Biochemist: The target is a helix-turn-helix transcriptional regulator from Thermodesulfobacteriota: MKEPTNVQIIEQNGVPVFAVIPYDEYLQAFPSVEADDDTLIPHEVVSILVDQDCNLVKAWRLHLGLTQKDVASRAGISQAALSQMEKSDNLRTSTLEKLAAAMNLTVEQLTD

The starting nanobody, numbered sequentially rather than by an antibody scheme, is: EVQLVESGGGLVQAGGSLRLSCVASGITFLSYHMAWYRQPPGNERDWVATISGRSIYYADSVKGRFTVSRDNAKNTLYLQMNSLEPEDTATYYCWDPLKEIWGQGTLVTVSS

Predicted structure:
């Protein structure tokens, strides 16, 4: 359900329906609650996707501060191949597995 | 034109500490995503640490000893290096992954 500590929860029939939180706590809770918990993508990665109009492979690489040379070397591919993969809208699962391993991510982080 | 300028390098004894600074000159500000790299003598540049908003990442070799931070009011990126070892000897560079700009580097020498 929702709500970190300093929150008022309004229930109807035993089910939480509304939360009232200070705006500062909202800012702290919402990217953190959804972005950090599981396989969710951090807000900072999403910001790169939007600002650079790029795919998740490139957005994650930039977020992690890695060069194409570094990631390509870790993945065992050429830098040119990585450059093409960063422009693709549709990568094979086997390619995503190599890139995820190279960046210490899961495949789900590169598809969502 | 944008230049990144590192400073704070020098000679230090093993076990010592140094703090490196990186500031953008000209009309540009440090990007939200910034990284530190280092190039040991005769070797390739290796990733050290990244700060991307509130997310901070470190190479395994420096975790617990190095801390990256930034001061947005001063437009400055920092790398605090503690418990320095001779293997940390390198030229240290700041890297802006979005602009693809390297600084000119600052030499750190750790003597045993």
């Amino acid at each position: 359900m929702k709500e970190p500590t300093n929150v008022q929860i309004i229930e109807q029939n035993g089910v939480p329906v509304f939360a009232v939180i200070p705006y500062d706590e909202y800012l702290q809770a919402f990217p953190s609650v959804e972005a950090d918990d599981d396989t969710l993508i951090p807000h900072e990665v999403v910001s790169i996707l939007v600002d650079q109009d790029c795919n998740l492979v490139k957005a994650w690489r930039l977020h992690l501060g890695l060069t194409q040379k570094d990631v390509a070397s870790r993945a065992g591919i050429s830098q040119a191949a990585l450059s093409q993969m960063e422009k693709s809208d549709n990568l094979r699962t086997s390619t995503l597995e190599k890139l995820a391993a190279a960046m210490n991510l899961t495949v789900e982080q590169l598809t969502d | 034109e944008v230049q990144l300028v590192e400073s704070g390098g020098g000679l230090v004894q093993a076990g010592g500490s140094l703090r490196l600074s990186c500031v953008a000159s000209g009309i540009t500000f440090l990007s939200y995503h910034m990284a530190w790299y280092r190039q040991p003598p005769g070797n390739e540049r290796d990733w050290v640490a990244t700060i991307s908003g509130r997310s901070i990442y470190y190479a395994d070799s420096v975790k617990g000893r190095f801390t990256v931070s930034r001061d947005n009011a001063k437009n400055t990126l920092y790398l605090q290096m503690n418990s320095l070892e001779p293997e940390d000897t390198a030229t240290y560079y700041c890297w802006d992954p979005l602009k693809e700009i390297w600084g000119q580097g600052t030499l750190v020498t750790v003597s045993s």

Where do they meet?

Structural biologist: Around the target's Gly65–Leu66–Thr67 loop and helical residues including Glu44, Ile48, Leu62, His63 and Leu64. The nanobody uses all three CDR loops, plus framework residues Tyr37, Trp47 and Trp102. Every structure and outcome here is a prediction, with no measured affinity behind it.

Biochemist: What do R54P, Y57G, P97Q and L98D do?

Structural biologist: They are predicted to impair binding severely, leaving no reliable pose. In the starting CDR3, Pro97 and Leu98 rest against target Leu62, which probably suits polar replacements poorly. Glycine also removes the CDR2 ring lying on target His63 and Leu64.

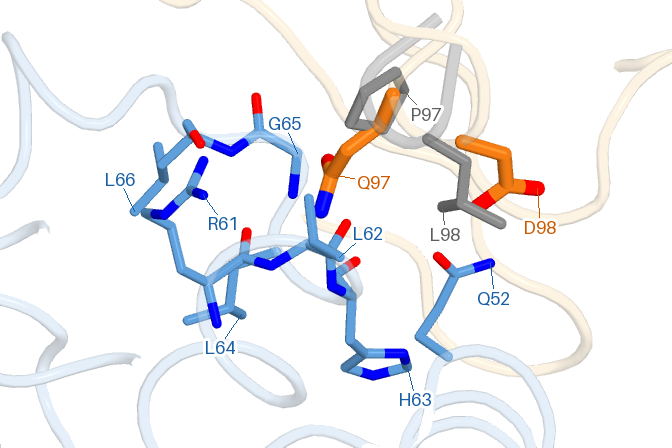
P97Q and L98D overlaid on the earlier pose near target Gln52, Leu62 and Gly65, with old side chains gray, new ones orange and target residues blue. The close-ups each come from a single predicted structure, whose polar contacts are dashed; the text follows the consensus of the predictions, so the two can differ.

Biochemist: And T50S with S52I, in CDR2?

Structural biologist: A large predicted impairment, with no dependable placement. Thr50 and Ser52 hydrogen-bond to the backbone of target Leu64 and His63, respectively. Serine lacks threonine's methyl for packing, and isoleucine has no hydroxyl, so either could contribute.

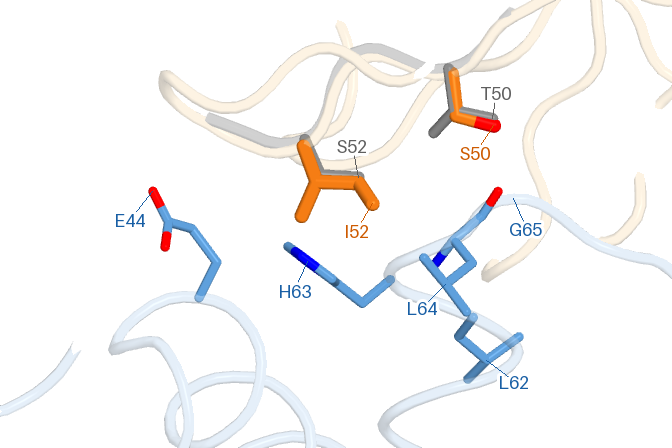
S52I and T50S overlaid on the earlier pose beside target His63, Leu64 and Gly65.

Biochemist: How about S52K, R54S, Y57W and L98S?

Structural biologist: This candidate is predicted to impair binding greatly, and its pose is uncertain. Lysine may crowd the space Ser52 fills beside target His63, while serine gives up Leu98's hydrophobic contact with target Leu62.

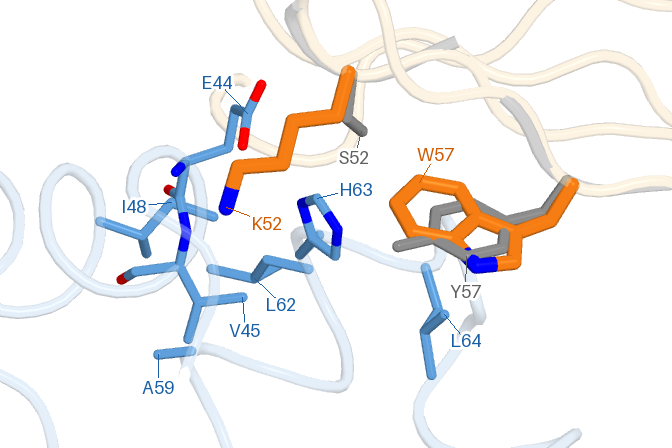
S52K and Y57W overlaid on the earlier pose near target Glu44, His63 and Leu64.

Biochemist: What if Y57W comes with G53D?

Structural biologist: Predicted binding is about unchanged, so the starting design remains the running best. Trp57 still covers target His63 and Leu64 but loses tyrosine's hydrogen bond, while binder His33 gains one to His63. Asp53 adds a backbone hydrogen bond to target Glu44 but brings like charges together. Gains and losses may cancel.

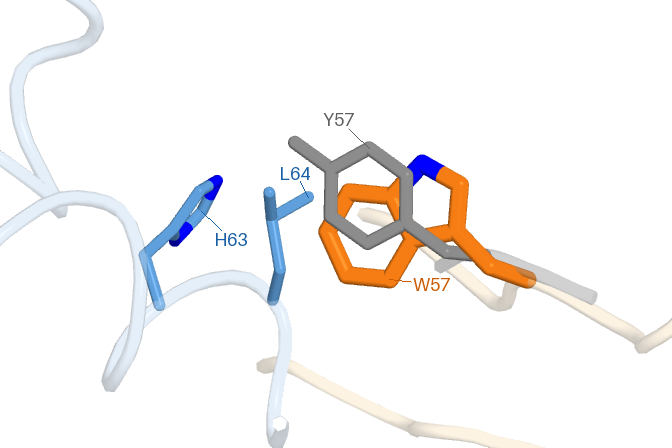
Y57W beside target His63 and Leu64.

Biochemist: And T50R, Y57W, W95D and P97W?

Structural biologist: They are predicted to impair binding heavily, and no clear pose emerges. Aspartate removes the CDR3 ring resting on target Thr67. Arg50 and Trp97 may be too bulky where smaller residues lie against target Gly65.

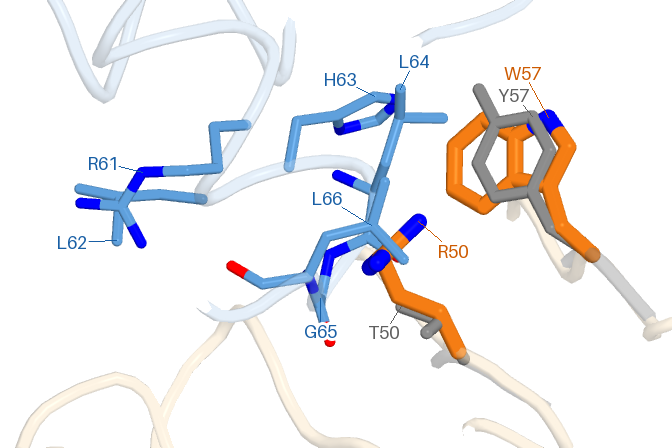
T50R and Y57W overlaid on the earlier pose along target His63, Leu64 and Gly65.

Biochemist: What about P97G with L98F?

Structural biologist: Binding is predicted to suffer badly, with no trustworthy arrangement. Both original residues touch target Leu62. Glycine may loosen CDR3, and phenylalanine, though hydrophobic, may not fit leucine's space.

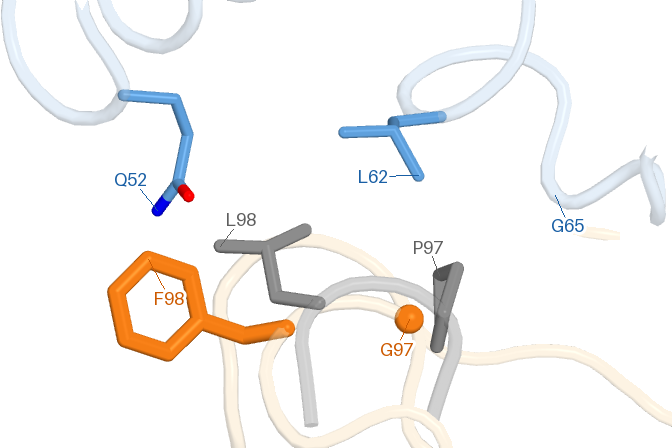
L98F and P97G overlaid on the earlier pose near target Gln52, Leu62 and Gly65.

Biochemist: Take T50V, R54K, S55A and Y57R.

Structural biologist: That set is predicted to impair binding sharply, without a settled pose. Valine mimics Thr50's shape but cannot hydrogen-bond to target Leu64's backbone, and arginine replaces Tyr57's ring with a flexible, charged chain. These look costlier than the other edits, at positions that only graze the target.

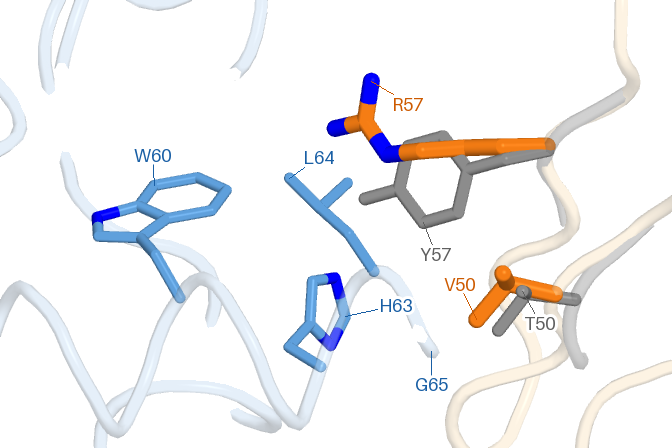
Y57R and T50V overlaid on the earlier pose near target His63, Leu64 and Gly65.

Biochemist: And F29G with R54G?

Structural biologist: This pair is predicted to improve binding and becomes the running best. The contacts don't explain it: position 29, in CDR1, has no lasting target contact before or after, and position 54 still only brushes target Glu44. Glycine might let either loop settle more comfortably.

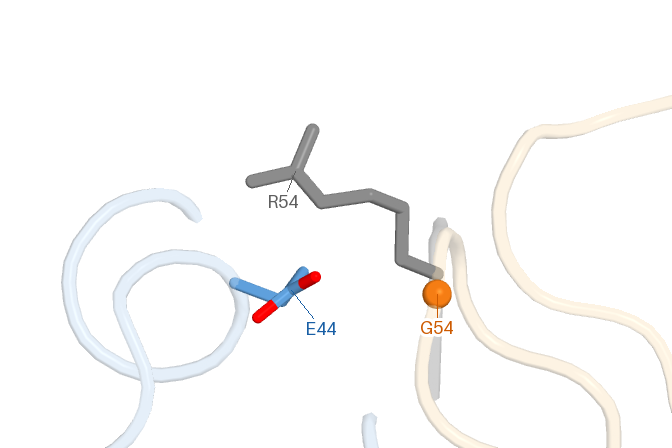
R54G near target Glu44.

Biochemist: On that background, what do G53D and L98P do?

Structural biologist: They are predicted to impair binding greatly. Pro98 only skims target Gln52 and Leu62, where leucine sits snugly. Asp53 makes little contact, and although binder Ser55 gains a hydrogen bond to target Glu44, Ser52 loses its hold on target His63. Since G53D is tolerated alongside Y57W, proline is the stronger suspect.

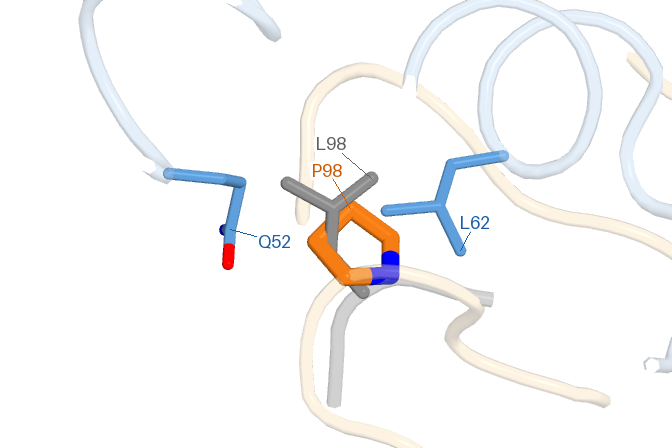
L98P beside target Gln52 and Leu62.

Biochemist: How does H33Y with Y57N fare?

Structural biologist: The predicted impairment is severe, with no convincing pose. His33, in CDR1, leans on target Ile48, where tyrosine may be too large. Asparagine probably cannot cover target His63 and Leu64 as Tyr57 does.

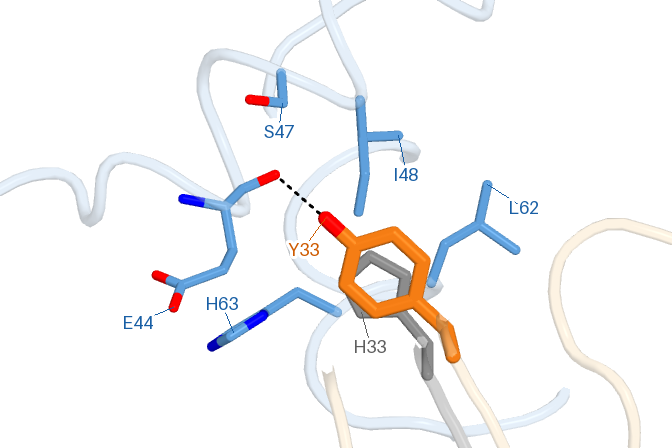
H33Y near target Glu44, Ile48 and His63.

Biochemist: And G54R with Y57Q?

Structural biologist: They too are predicted to impair binding greatly. Arg54 forms a salt bridge with target Glu34, but Gln57 hardly reaches target Leu64 and loses target His63 altogether. The new charge pair apparently cannot make up for losing the ring and Gly54.

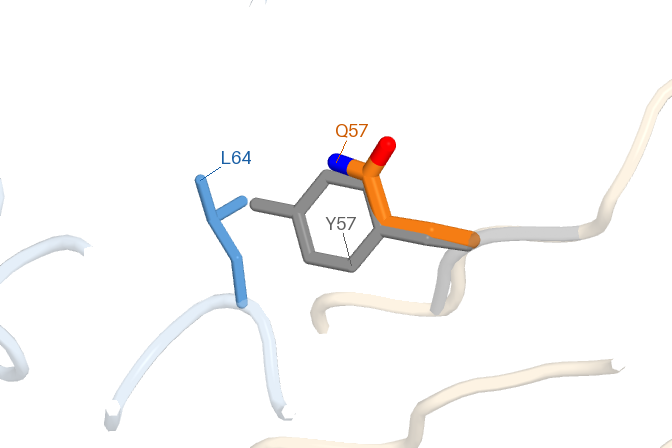
Y57Q near target Leu64, with the old binder overlaid on the new pose.

Biochemist: What about Y57F with L98R?

Structural biologist: Predicted binding falls steeply, and no pose is reliable. Phenylalanine keeps the ring but loses the hydrogen bond to target His63. The tolerated Trp57 candidate also lacks that bond, so I suspect arginine more, since it puts a charge beside target Leu62.

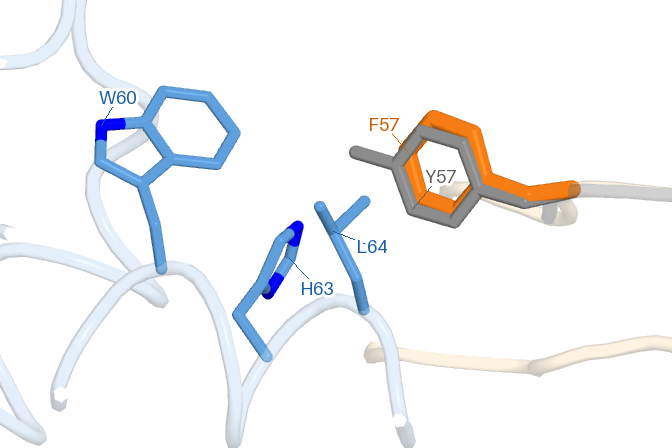
Y57F overlaid on the earlier pose near target Trp60, His63 and Leu64.

Biochemist: And T50E with S55H?

Structural biologist: This candidate is predicted to impair binding drastically, leaving its placement unresolved. Glutamate swaps Thr50's hydroxyl for a longer, charged group, poorly suited to close packing on target Leu64 and Gly65. Histidine adds bulk where Ser55 just grazes the target.

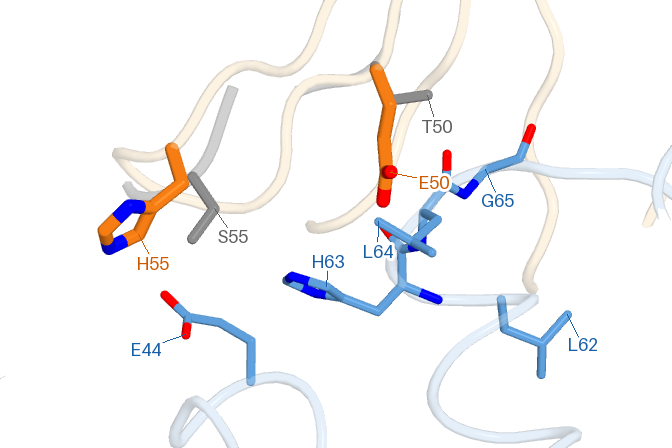
T50E and S55H overlaid on the earlier pose near target Glu44, His63 and Leu64.

Biochemist: What happens with S52R, G54S, S55G and Y57P?

Structural biologist: They are predicted to impair binding substantially. Arg52 hydrogen-bonds to target His63, and Ser54 to target Glu44. However, Pro57 makes no stable contact, binder His33 leaves target Ile48, and binder Leu98 leaves target Leu62. Added polar contacts seem a poor exchange for that packing.

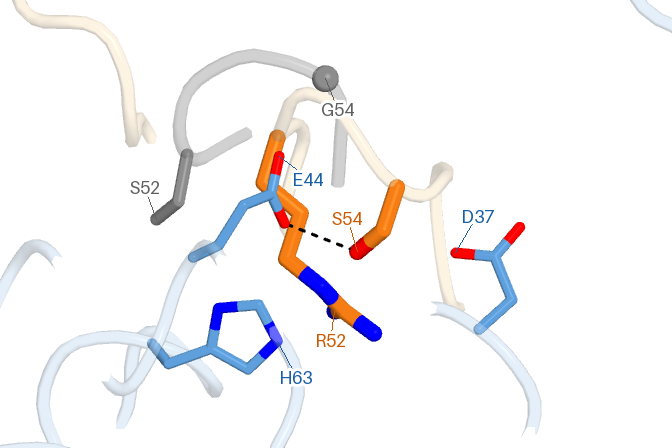
S52R and G54S near target Asp37, Glu44 and His63.

Biochemist: And S52G, W95Y, P97A and K99R?

Structural biologist: Together they are predicted to improve binding, giving a new running best. Gly52 gives up serine's hydrogen bond to the backbone of target His63, but binder His33 now bonds to that backbone and packs against the residue, perhaps using the freed space. Binder Leu98 gains contact with target Ile48. Tyr95 keeps target Thr67 while losing Gly65 and Leu66, Ala97 touches only lightly, and Arg99 has no steady partner. No single edit can take the credit.

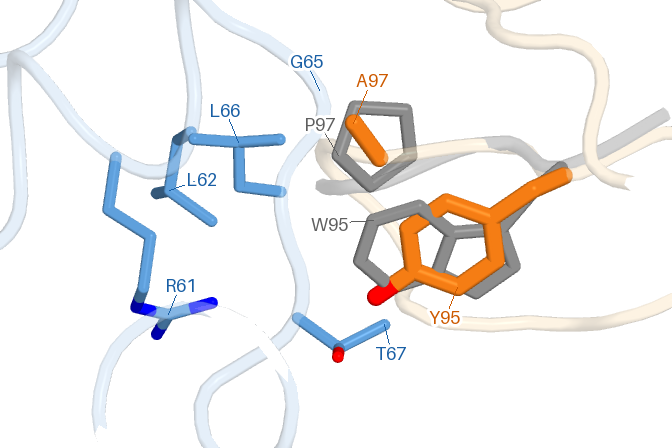
W95Y and P97A beside target Leu62, Gly65 and Thr67.

Biochemist: From there, what about G52S, G54R, I56T and Y95W?

Structural biologist: They are predicted to impair binding, plainly though not drastically. Ser52 regains its bond to target His63's backbone as binder His33 loses its own, suggesting they compete. Arg54 loses the backbone hydrogen bond that Gly54 makes to target Glu44 in the running best. Trp95 still rests on target Thr67, and position 56 stays out of contact.

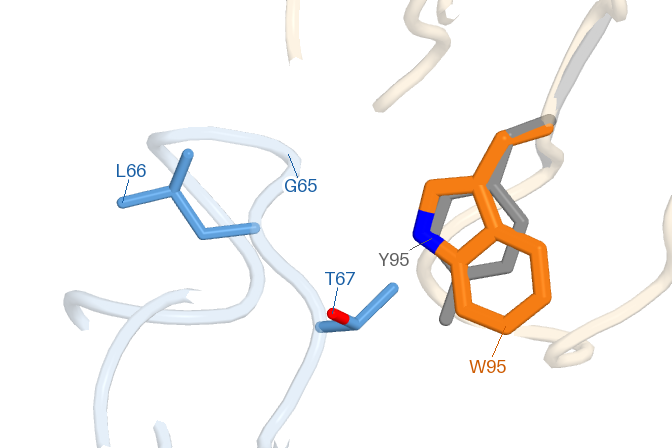
Y95W near target Gly65, Leu66 and Thr67, with the old binder overlaid on the new pose.

Biochemist: Which design is best overall?

Structural biologist: The one carrying F29G, S52G, R54G, W95Y, P97A and K99R: EVQLVESGGGLVQAGGSLRLSCVASGITGLSYHMAWYRQPPGNERDWVATIGGGSIYYADSVKGRFTVSRDNAKNTLYLQMNSLEPEDTATYYCYDALREIWGQGTLVTVSS

It is predicted to bind far better than the start, with moderate confidence in the modelled interface.

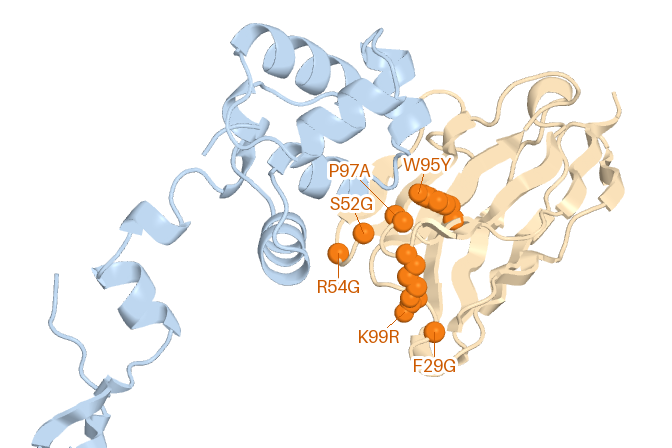
The final complex, with the target pale blue, the binder pale orange and side chains that differ from the start as orange spheres.

Biochemist: So what does this target want from a binder?

Structural biologist: The predictions favor close packing and backbone hydrogen bonds along target Leu62 to Thr67. On the binder, that means a small hydroxyl-bearing Thr50 at target Leu64, an aromatic residue at 57 over target His63 and Leu64, and His33 and Leu98 against target Ile48, with Leu98 also covering target Leu62. Binder Tyr37 bonds to the target loop's backbone, Trp47, Tyr95 and Trp102 supply rings against that loop, and Glu100 pairs with target Arg61.

They also favor small residues at binder positions 52, 54 and 97. Avoid bulk at 52 and 97, replacing Thr50 or Leu98, and trading the ring at 57 for extra polar contacts. Since every candidate combines edits, these preferences remain inferences.